# Reshaping a nanobody against a bacterial four-helix bundle protein

Target sequence: MNLEELEVYQLSMEFGENIWNIVAKWNYFEKDTVGKQLVKSADSIAANLSEGFGRYFYKENRQFCYYSRGSLFEARTWITKAHNRKLINENDFNKFIESLDYIGKKLNNYIKSIGKNQ

Starting nanobody: EVQLVESGGGLVQAGGSLRLSCAASGRTDSIVLVGWFRQAPGKERTFVARILWSFGSTYYADSVKGRFTISRDNAKNTVYLQMNSLKPEDTAIYYCAAASKDSDGDGYDYWGQGTQVTVSS

Structure prediction before any mutation:
């Protein structure tokens, strides 16, 4: 299995693109404050998964998956702040939260699978 | 509960087109994504394409990329698979499947009955 076939990676990459597309429409102040943090944390979900996937040892892979999960919760915080500050409407907010919840479930299942049936 | 009903299958000549429909009913607010799978005679079910319910982001198997298009009609709770430039190797039973936000995230929770697509040379 290569990295691009890993479903949690696919979903995380798509999440990052969706966040980028929303933030790209914001004004400079919004981008330079909330936008920076949101894009960074959103992209880190997939970035940490890919780094762990490249590790030889299962324990290292799991550790980067934990970092990915940390980034997932950070992204949730920045999405919530963006919503509270009226940068994301209610419909988009709900879509992003649902996406993060599903990615979180996939990530937890992937973590459980590391080192099994190997 | 989510129910899925496929339609639009049939017999078509190579190079032709078909549009499959997957109508979702029941707790459609729980759907996270919808996928199309196919099973040729004597082979395992294989992935074709999927679409994220909310954002509409798509992903395709390499074998169909550029020929098939998955889309969603937001008003009708229906997902479509437009199949162009059909080949005899596309002959299969095509299944619609949905993953729900209430699942444990382990695959697709709901499956349709399937619709036969036959591509003659």
């Amino acid at each position: 299995m290569n990295l691009e076939e890993l479903e949690v990676y696919q979903l995380s990459m798509e999440f990052g693109e969706n966040i980028w597309n929303i933030v790209a429409k914001w004004n400079y102040f919004e981008k330079d404050t909330v936008g920076k943090q949101l894009v960074k944390s959103a992209d880190s979900i997939a970035a940490n998964l890919s780094e762990g996937f490249g590790r030889y040892f299962y324990k290292e892979n799991r550790q980067f998956c934990y970092y990915s999960r940390g980034s997932l919760f950070e992204a949730r915080t920045w999405i919530t702040k963006a919503h509270n500050r009226k940068l994301i409407n209610e419909n988009d907010f709900n879509k992003f939260i649902e996406s993060l919840d599903y990615i979180g479930k996939k990530l937890n299942n992937y973590i459980k699978s590391i080192g099994k049936n190997q | 509960e989510v129910q899925l009903v496929e339609s639009g299958g049939g017999l078509v000549q190579a190079g032709g087109s078909l549009r499959l429909s997957c109508a979702a009913s029941g707790r459609t607010d729980s759907i996270v994504l919808v996928g199309w799978f196919r099973q040729a005679p004597g082979k395992e079910r294989t992935f074709v394409a999927r679409i994220l319910w909310s954002f509409g982001s798509t992903y395709y198997a390499d074998s169909v990329k550029g020929r098939f298009t998955i889309s969603r009609d937001n008003a009708k709770n229906t997902v479509y698979l437009q199949m162009n430039s059909l080949k005899p190797e596309d002959t299969a039973i095509y299944y619609c499947a949905a993953a729900s936000k209430d699942s444990d995230g382990d695959g697709y929770d709901y499956w349709g009955q399937g619709t036969q697509v036959t591509v003659s040379s």

The site spans two helical stretches of the target, Glu4 to Asn18 and Lys95 to Asn109. The nanobody's CDR1 loop meets target Tyr102, CDR2 reaches both stretches, and CDR3 runs along the second. Numbering is sequential along each chain, not by an antibody scheme.

All structures and binding outcomes here are computed, not measured. Each step alters the parent sequence, the best nanobody so far.

## Val32→Ile + Asp106→Glu

Does this pair make a better binder than the start? Yes, it is predicted to, and it becomes the parent sequence. Ile32 rests on target Tyr102 as valine did. Glu106 packs against target Asn109, which aspartate only grazed, so extra reach may help.

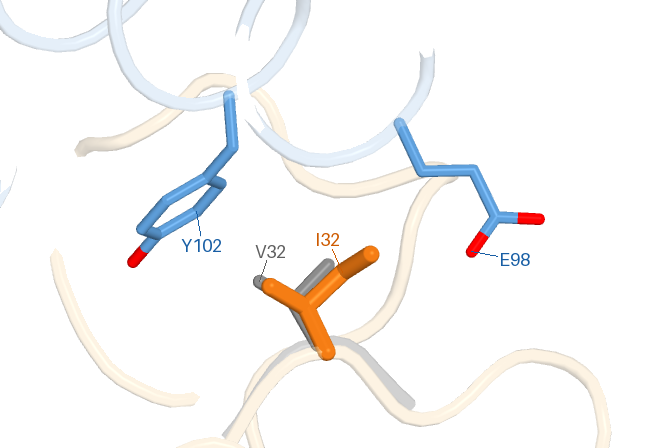
Val32→Ile beside target Glu98 and Tyr102, with the old side chain gray, the new one orange and target residues blue. Here and below, any dashes link polar atoms that lie close in one sampled model; the text follows the consensus of the predictions, so the two can differ.

## Phe55→Asp + Gly105→Phe

Does affinity survive these replacements? No, predicted affinity drops sharply. Phe55 lay against target Asn18, Lys95 and Phe96, while Gly105 made backbone hydrogen bonds to target Lys106 and Asn109. The variant cannot be placed reliably. Charge at a packing position and bulk at a glycine could each hurt.

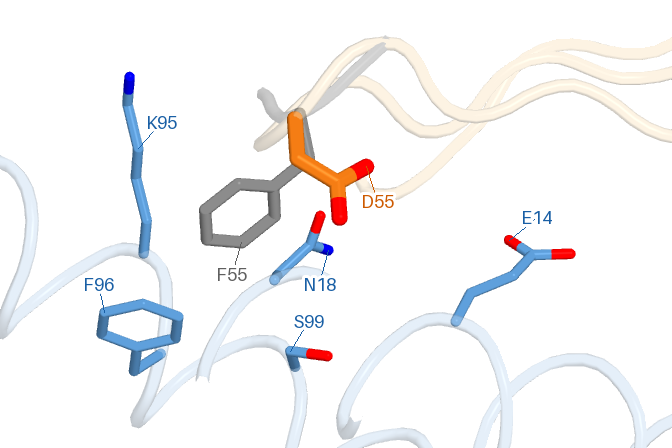
Phe55→Asp overlaid on the parent's pose, with target Glu14, Asn18, Lys95, Phe96 and Ser99.

## Arg50→Leu + Asp104→Phe

Is this variant stronger or weaker? Much weaker, by prediction, with no dependable bound structure. Leucine cannot reproduce Arg50's salt bridge to target Glu14, and phenylalanine might disturb Asp104's backbone hydrogen bond to target Asn109.

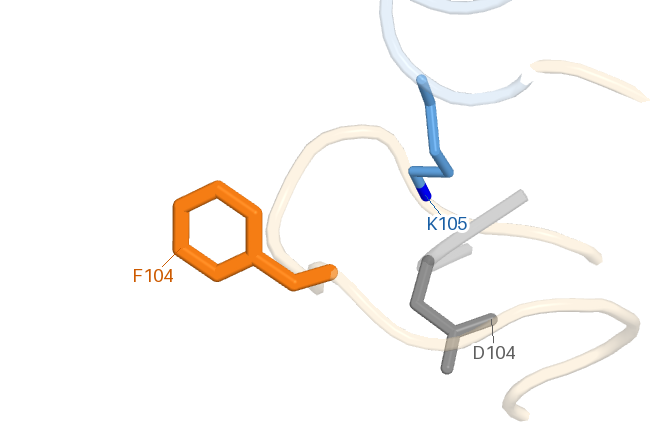
Asp104→Phe beside target Lys105.

## Ser54→Leu + Ser57→Asp

Do these CDR2 replacements improve on the parent sequence? Yes, modelled binding improves, and both are kept. Leu54 meets target Lys95 as serine did, but offers more nonpolar surface. Asp57 stays against target Glu14 and adds a hydrogen bond to target Asn18, while binder Arg50 gains one to target Gln10. These gains apparently outweigh placing two negative charges close together.

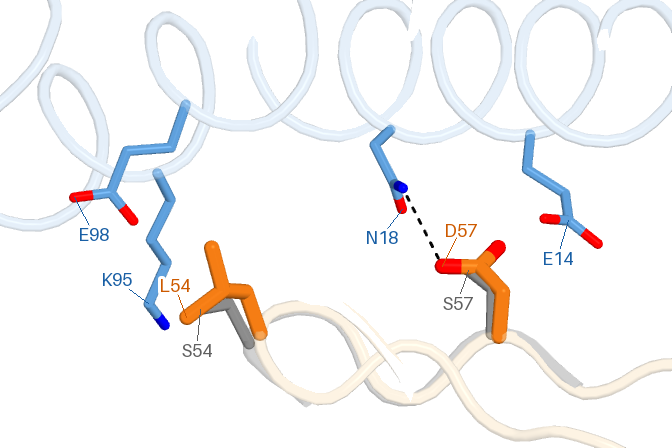
Ser54→Leu + Ser57→Asp with target Glu14, Asn18, Lys95 and Glu98.

## Arg50→Lys + Asp102→Pro

Is affinity left intact? No, computed affinity falls steeply, and the binding geometry is uncertain. Lysine keeps the charge but lacks arginine's branched tip, which may be needed to engage target Gln10 and Glu14 together. Asp102 only brushed target Lys105, though proline could distort CDR3.

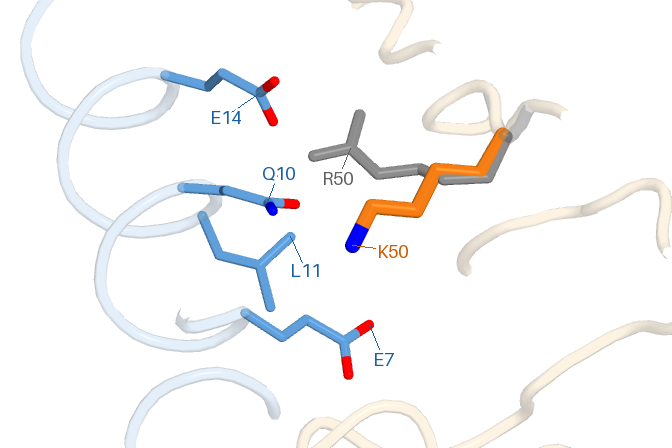
Arg50→Lys overlaid on the parent's pose, with target Glu7, Gln10, Leu11 and Glu14.

## Leu33→Lys + Leu52→Asn

Which describes this variant, stronger or weaker? Stronger, by prediction, and it becomes the parent sequence. Lys33 keeps leucine's packing on target Tyr102, adds a hydrogen bond to it, and forms a salt bridge with target Glu7, despite the target's positive Lys106 nearby. Asn52 hydrogen-bonds to target Glu14, where leucine merely packed. Polar groups seem to suit this acidic patch.

Elsewhere, binder Arg50 gains a salt bridge to target Glu7, binder Leu54 and Phe55 reach target Ser99, and binder Ala99 leaves target Tyr102.

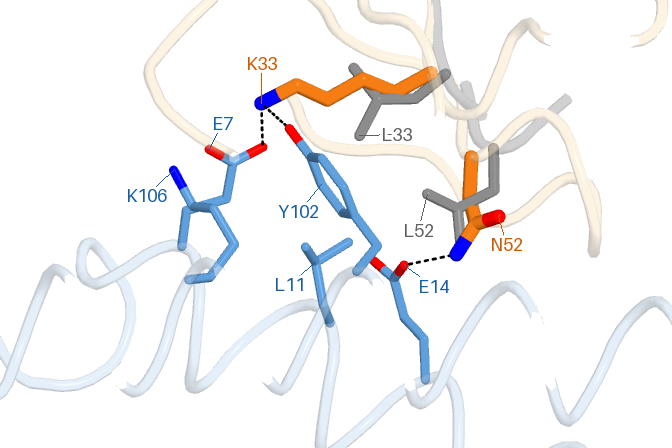
Leu33→Lys + Leu52→Asn with target Glu7, Leu11, Glu14, Tyr102 and Lys106.

## Arg50→Tyr + Tyr59→His

Is this a better binder? No, it is predicted to be far poorer. Both new rings touch and hydrogen-bond to target Glu14, but that probably cannot repay losing Arg50's two salt bridges and both old residues' contacts with target Gln10. Binder Lys33 also loses its hydrogen bond to target Tyr102.

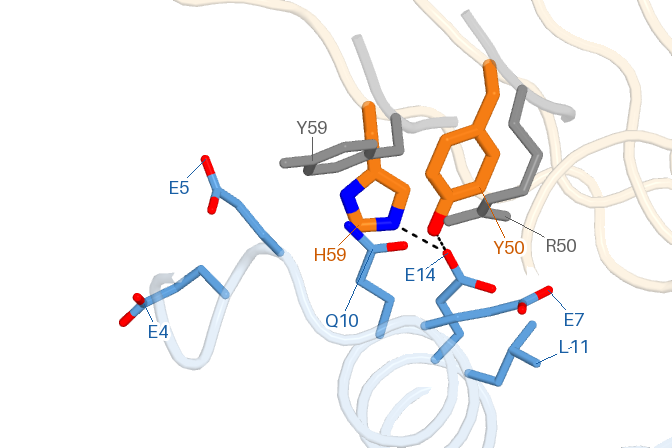
Arg50→Tyr + Tyr59→His with target Glu4, Glu5, Glu7, Gln10, Leu11 and Glu14.

## Asp57→Tyr + Gly105→His

Does affinity hold? Yes, predicted affinity is about the same, and the parent sequence stays. Tyr57 keeps the contacts with target Glu14 and Asn18 without aspartate's repulsion. However, His105 loses glycine's backbone hydrogen bond to target Lys106, and binder Lys33 leaves target Tyr102. Gains and losses may cancel.

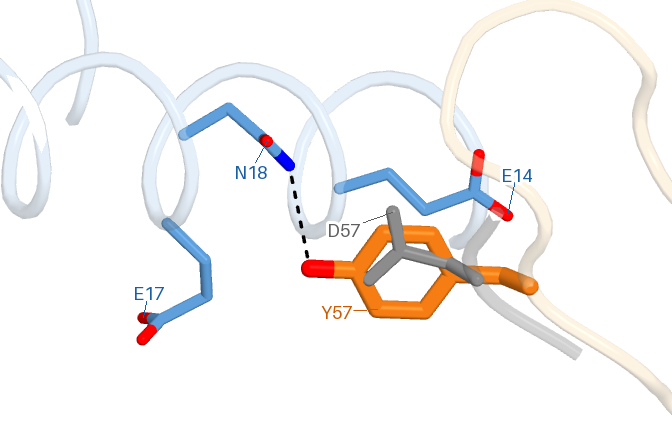
Asp57→Tyr with target Glu14, Glu17 and Asn18.

## Leu54→Ile + Asp102→Thr

Does binding strengthen or weaken? It is predicted to weaken greatly. Ile54 keeps leucine's contacts with target Glu98 and Ser99 and adds Lys95, while Thr102 gives up a glancing touch on target Lys105. Binder Lys33 leaves target Tyr102, but that was tolerated in the previous step, so the contacts do not explain this drop.

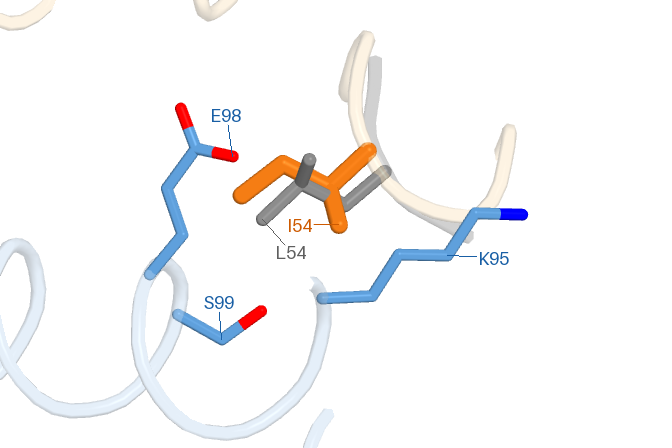
Leu54→Ile with target Lys95, Glu98 and Ser99.

## Tyr59→Ser + Glu106→Ser

Do two serines make a better binder? No, modelled binding is far poorer, with no reliable placement. Tyr59 leaned on target Gln10, and Glu106 touched and hydrogen-bonded to target Asn109. Serine is probably too short for either job.

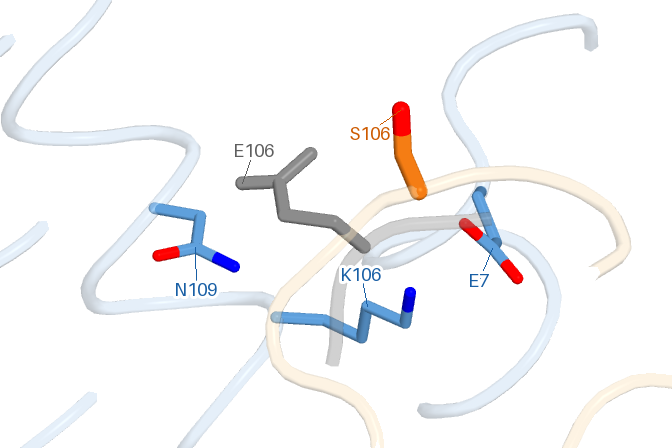
Glu106→Ser with target Glu7, Lys106 and Asn109.

## Arg50→Asn + Phe55→Gln

Do two amides preserve affinity? No, expected affinity plunges, and no convincing complex emerges. Neutral asparagine cannot form Arg50's salt bridges to target Glu7 and Glu14, and glutamine lacks the ring that lay against target Phe96. Either loss could be responsible.

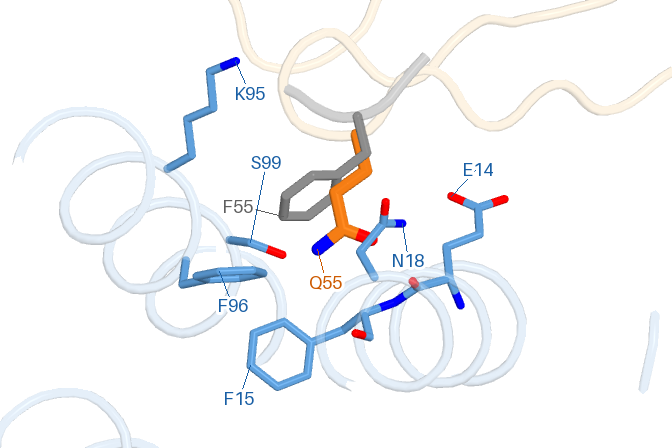
Phe55→Gln overlaid on the parent's pose, with target Glu14, Phe15, Asn18, Lys95, Phe96 and Ser99.

## Asn52→Arg + Asp57→Leu

Is this binder tighter or weaker? Far weaker in the computation, with its position unresolved. Asn52 and Asp57 hydrogen-bonded to target Glu14 and Asn18, respectively. Arginine may be too large despite its complementary charge, and leucine's side chain cannot hydrogen-bond.

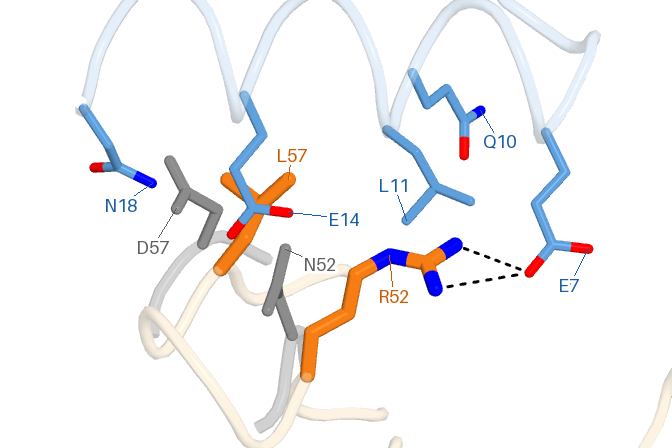
Asn52→Arg + Asp57→Leu with target Glu7, Gln10, Leu11, Glu14 and Asn18.

## Asn52→Phe + Tyr59→Phe

Do two phenylalanines beat the parent sequence? No, predicted binding is poorer. Phe59 still meets target Gln10. Phe52 trades the hydrogen bond to target Glu14 for packing on target Leu11, Ser99 and Tyr102, and binder Arg50 loses its bridge to target Glu7. The new packing seems not to compensate.

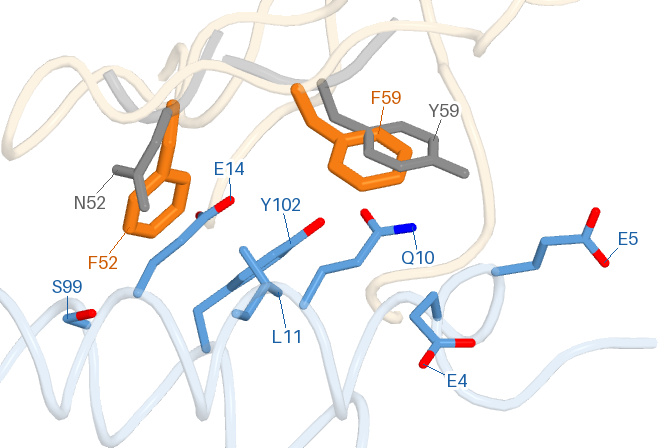
Asn52→Phe + Tyr59→Phe with target Glu4, Glu5, Gln10, Leu11, Glu14, Ser99 and Tyr102.

## Ile32→Asp + Leu54→Tyr

Is affinity maintained? No, computed affinity drops heavily, leaving no trustworthy structure. Ile32 sat against target Glu98 and Tyr102, and Leu54 against target Glu98 and Ser99. Aspartate may repel that glutamate, and tyrosine may crowd it.

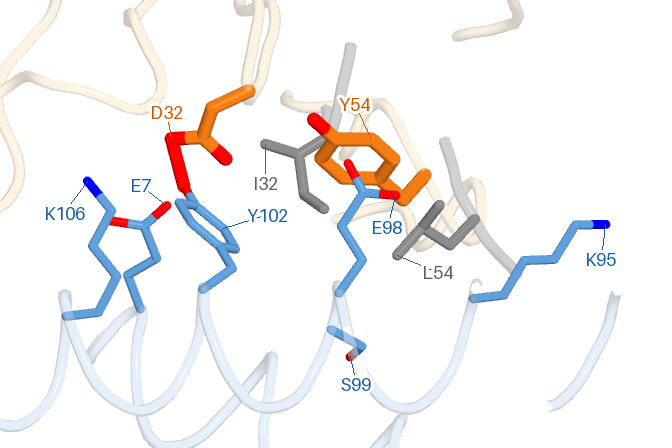
Ile32→Asp + Leu54→Tyr with target Glu7, Lys95, Glu98, Ser99, Tyr102 and Lys106.

## Leu54→Ser + Phe55→Ser

Stronger or weaker with these smaller side chains? Much weaker, by prediction, and without a clear binding mode. The serines remove nonpolar surface that covered target Lys95, Phe96, Glu98 and Ser99. Earlier designs tolerated Ser54, so suspicion falls on losing Phe55, though this step does not isolate it.

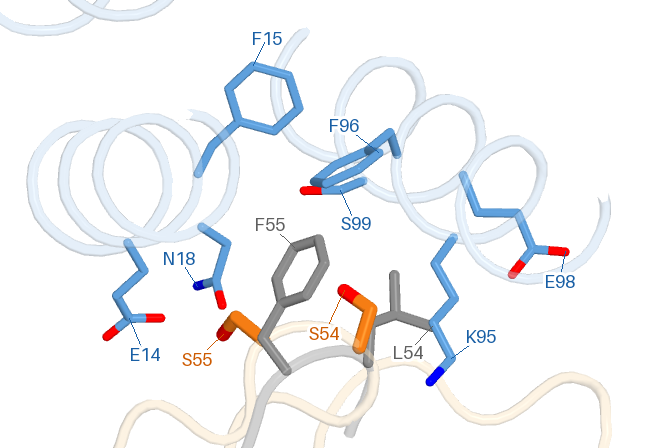
Leu54→Ser + Phe55→Ser overlaid on the parent's pose, with target Glu14, Phe15, Asn18, Lys95, Phe96, Glu98 and Ser99.

## Phe55→His + Glu106→Tyr

Is this version the better binder? No, it is modelled as far poorer and cannot be positioned with confidence. Histidine may be too polar for Phe55's place against target Phe96, and tyrosine may not reproduce Glu106's hydrogen bond to target Asn109.

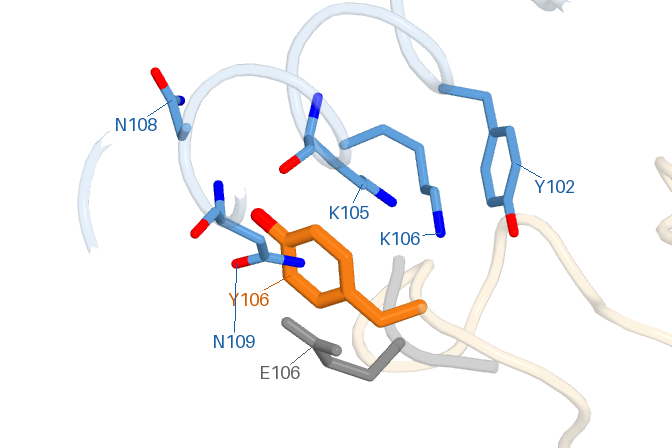
Glu106→Tyr overlaid on the parent's pose, with target Tyr102, Lys105, Lys106, Asn108 and Asn109.

## The resulting nanobody

The best design carries Val32→Ile + Leu33→Lys + Leu52→Asn + Ser54→Leu + Ser57→Asp + Asp106→Glu. It is predicted to bind far better than the start, with a confidently modelled interface.

Final sequence: EVQLVESGGGLVQAGGSLRLSCAASGRTDSIIKVGWFRQAPGKERTFVARINWLFGDTYYADSVKGRFTISRDNAKNTVYLQMNSLKPEDTAIYYCAAASKDSDGEGYDYWGQGTQVTVSS

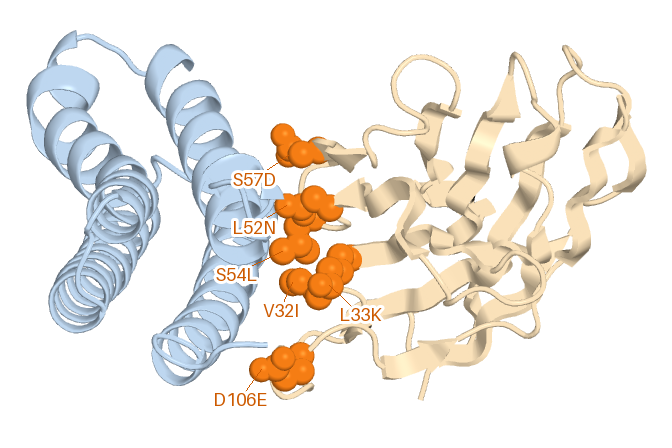
The final complex, with the target pale blue, the binder pale orange and side chains that differ from the start as orange spheres.

## What this target wants

Replacements came in pairs, so single-position preferences are inferences. Facing target Glu7, Gln10, Glu14 and Asn18, the predictions favor a polar network on the binder: Arg50 and Lys33 for salt bridges, compact Asn52, a hydrogen-bonding aspartate or tyrosine at 57, and Tyr59's ring.

Along target Lys95 to Tyr102, they favor nonpolar packing from binder Ile32, Leu54 and Phe55. CDR3 completes the interface with backbone hydrogen bonds, Lys101's salt bridge to target Glu98, and Glu106 reaching target Asn109.

The predictions argue against bulky residues at binder position 52 and against assuming that conservative replacements are safe. Above all, they favor keeping Arg50 and Phe55: every variant lacking either is predicted to bind far worse.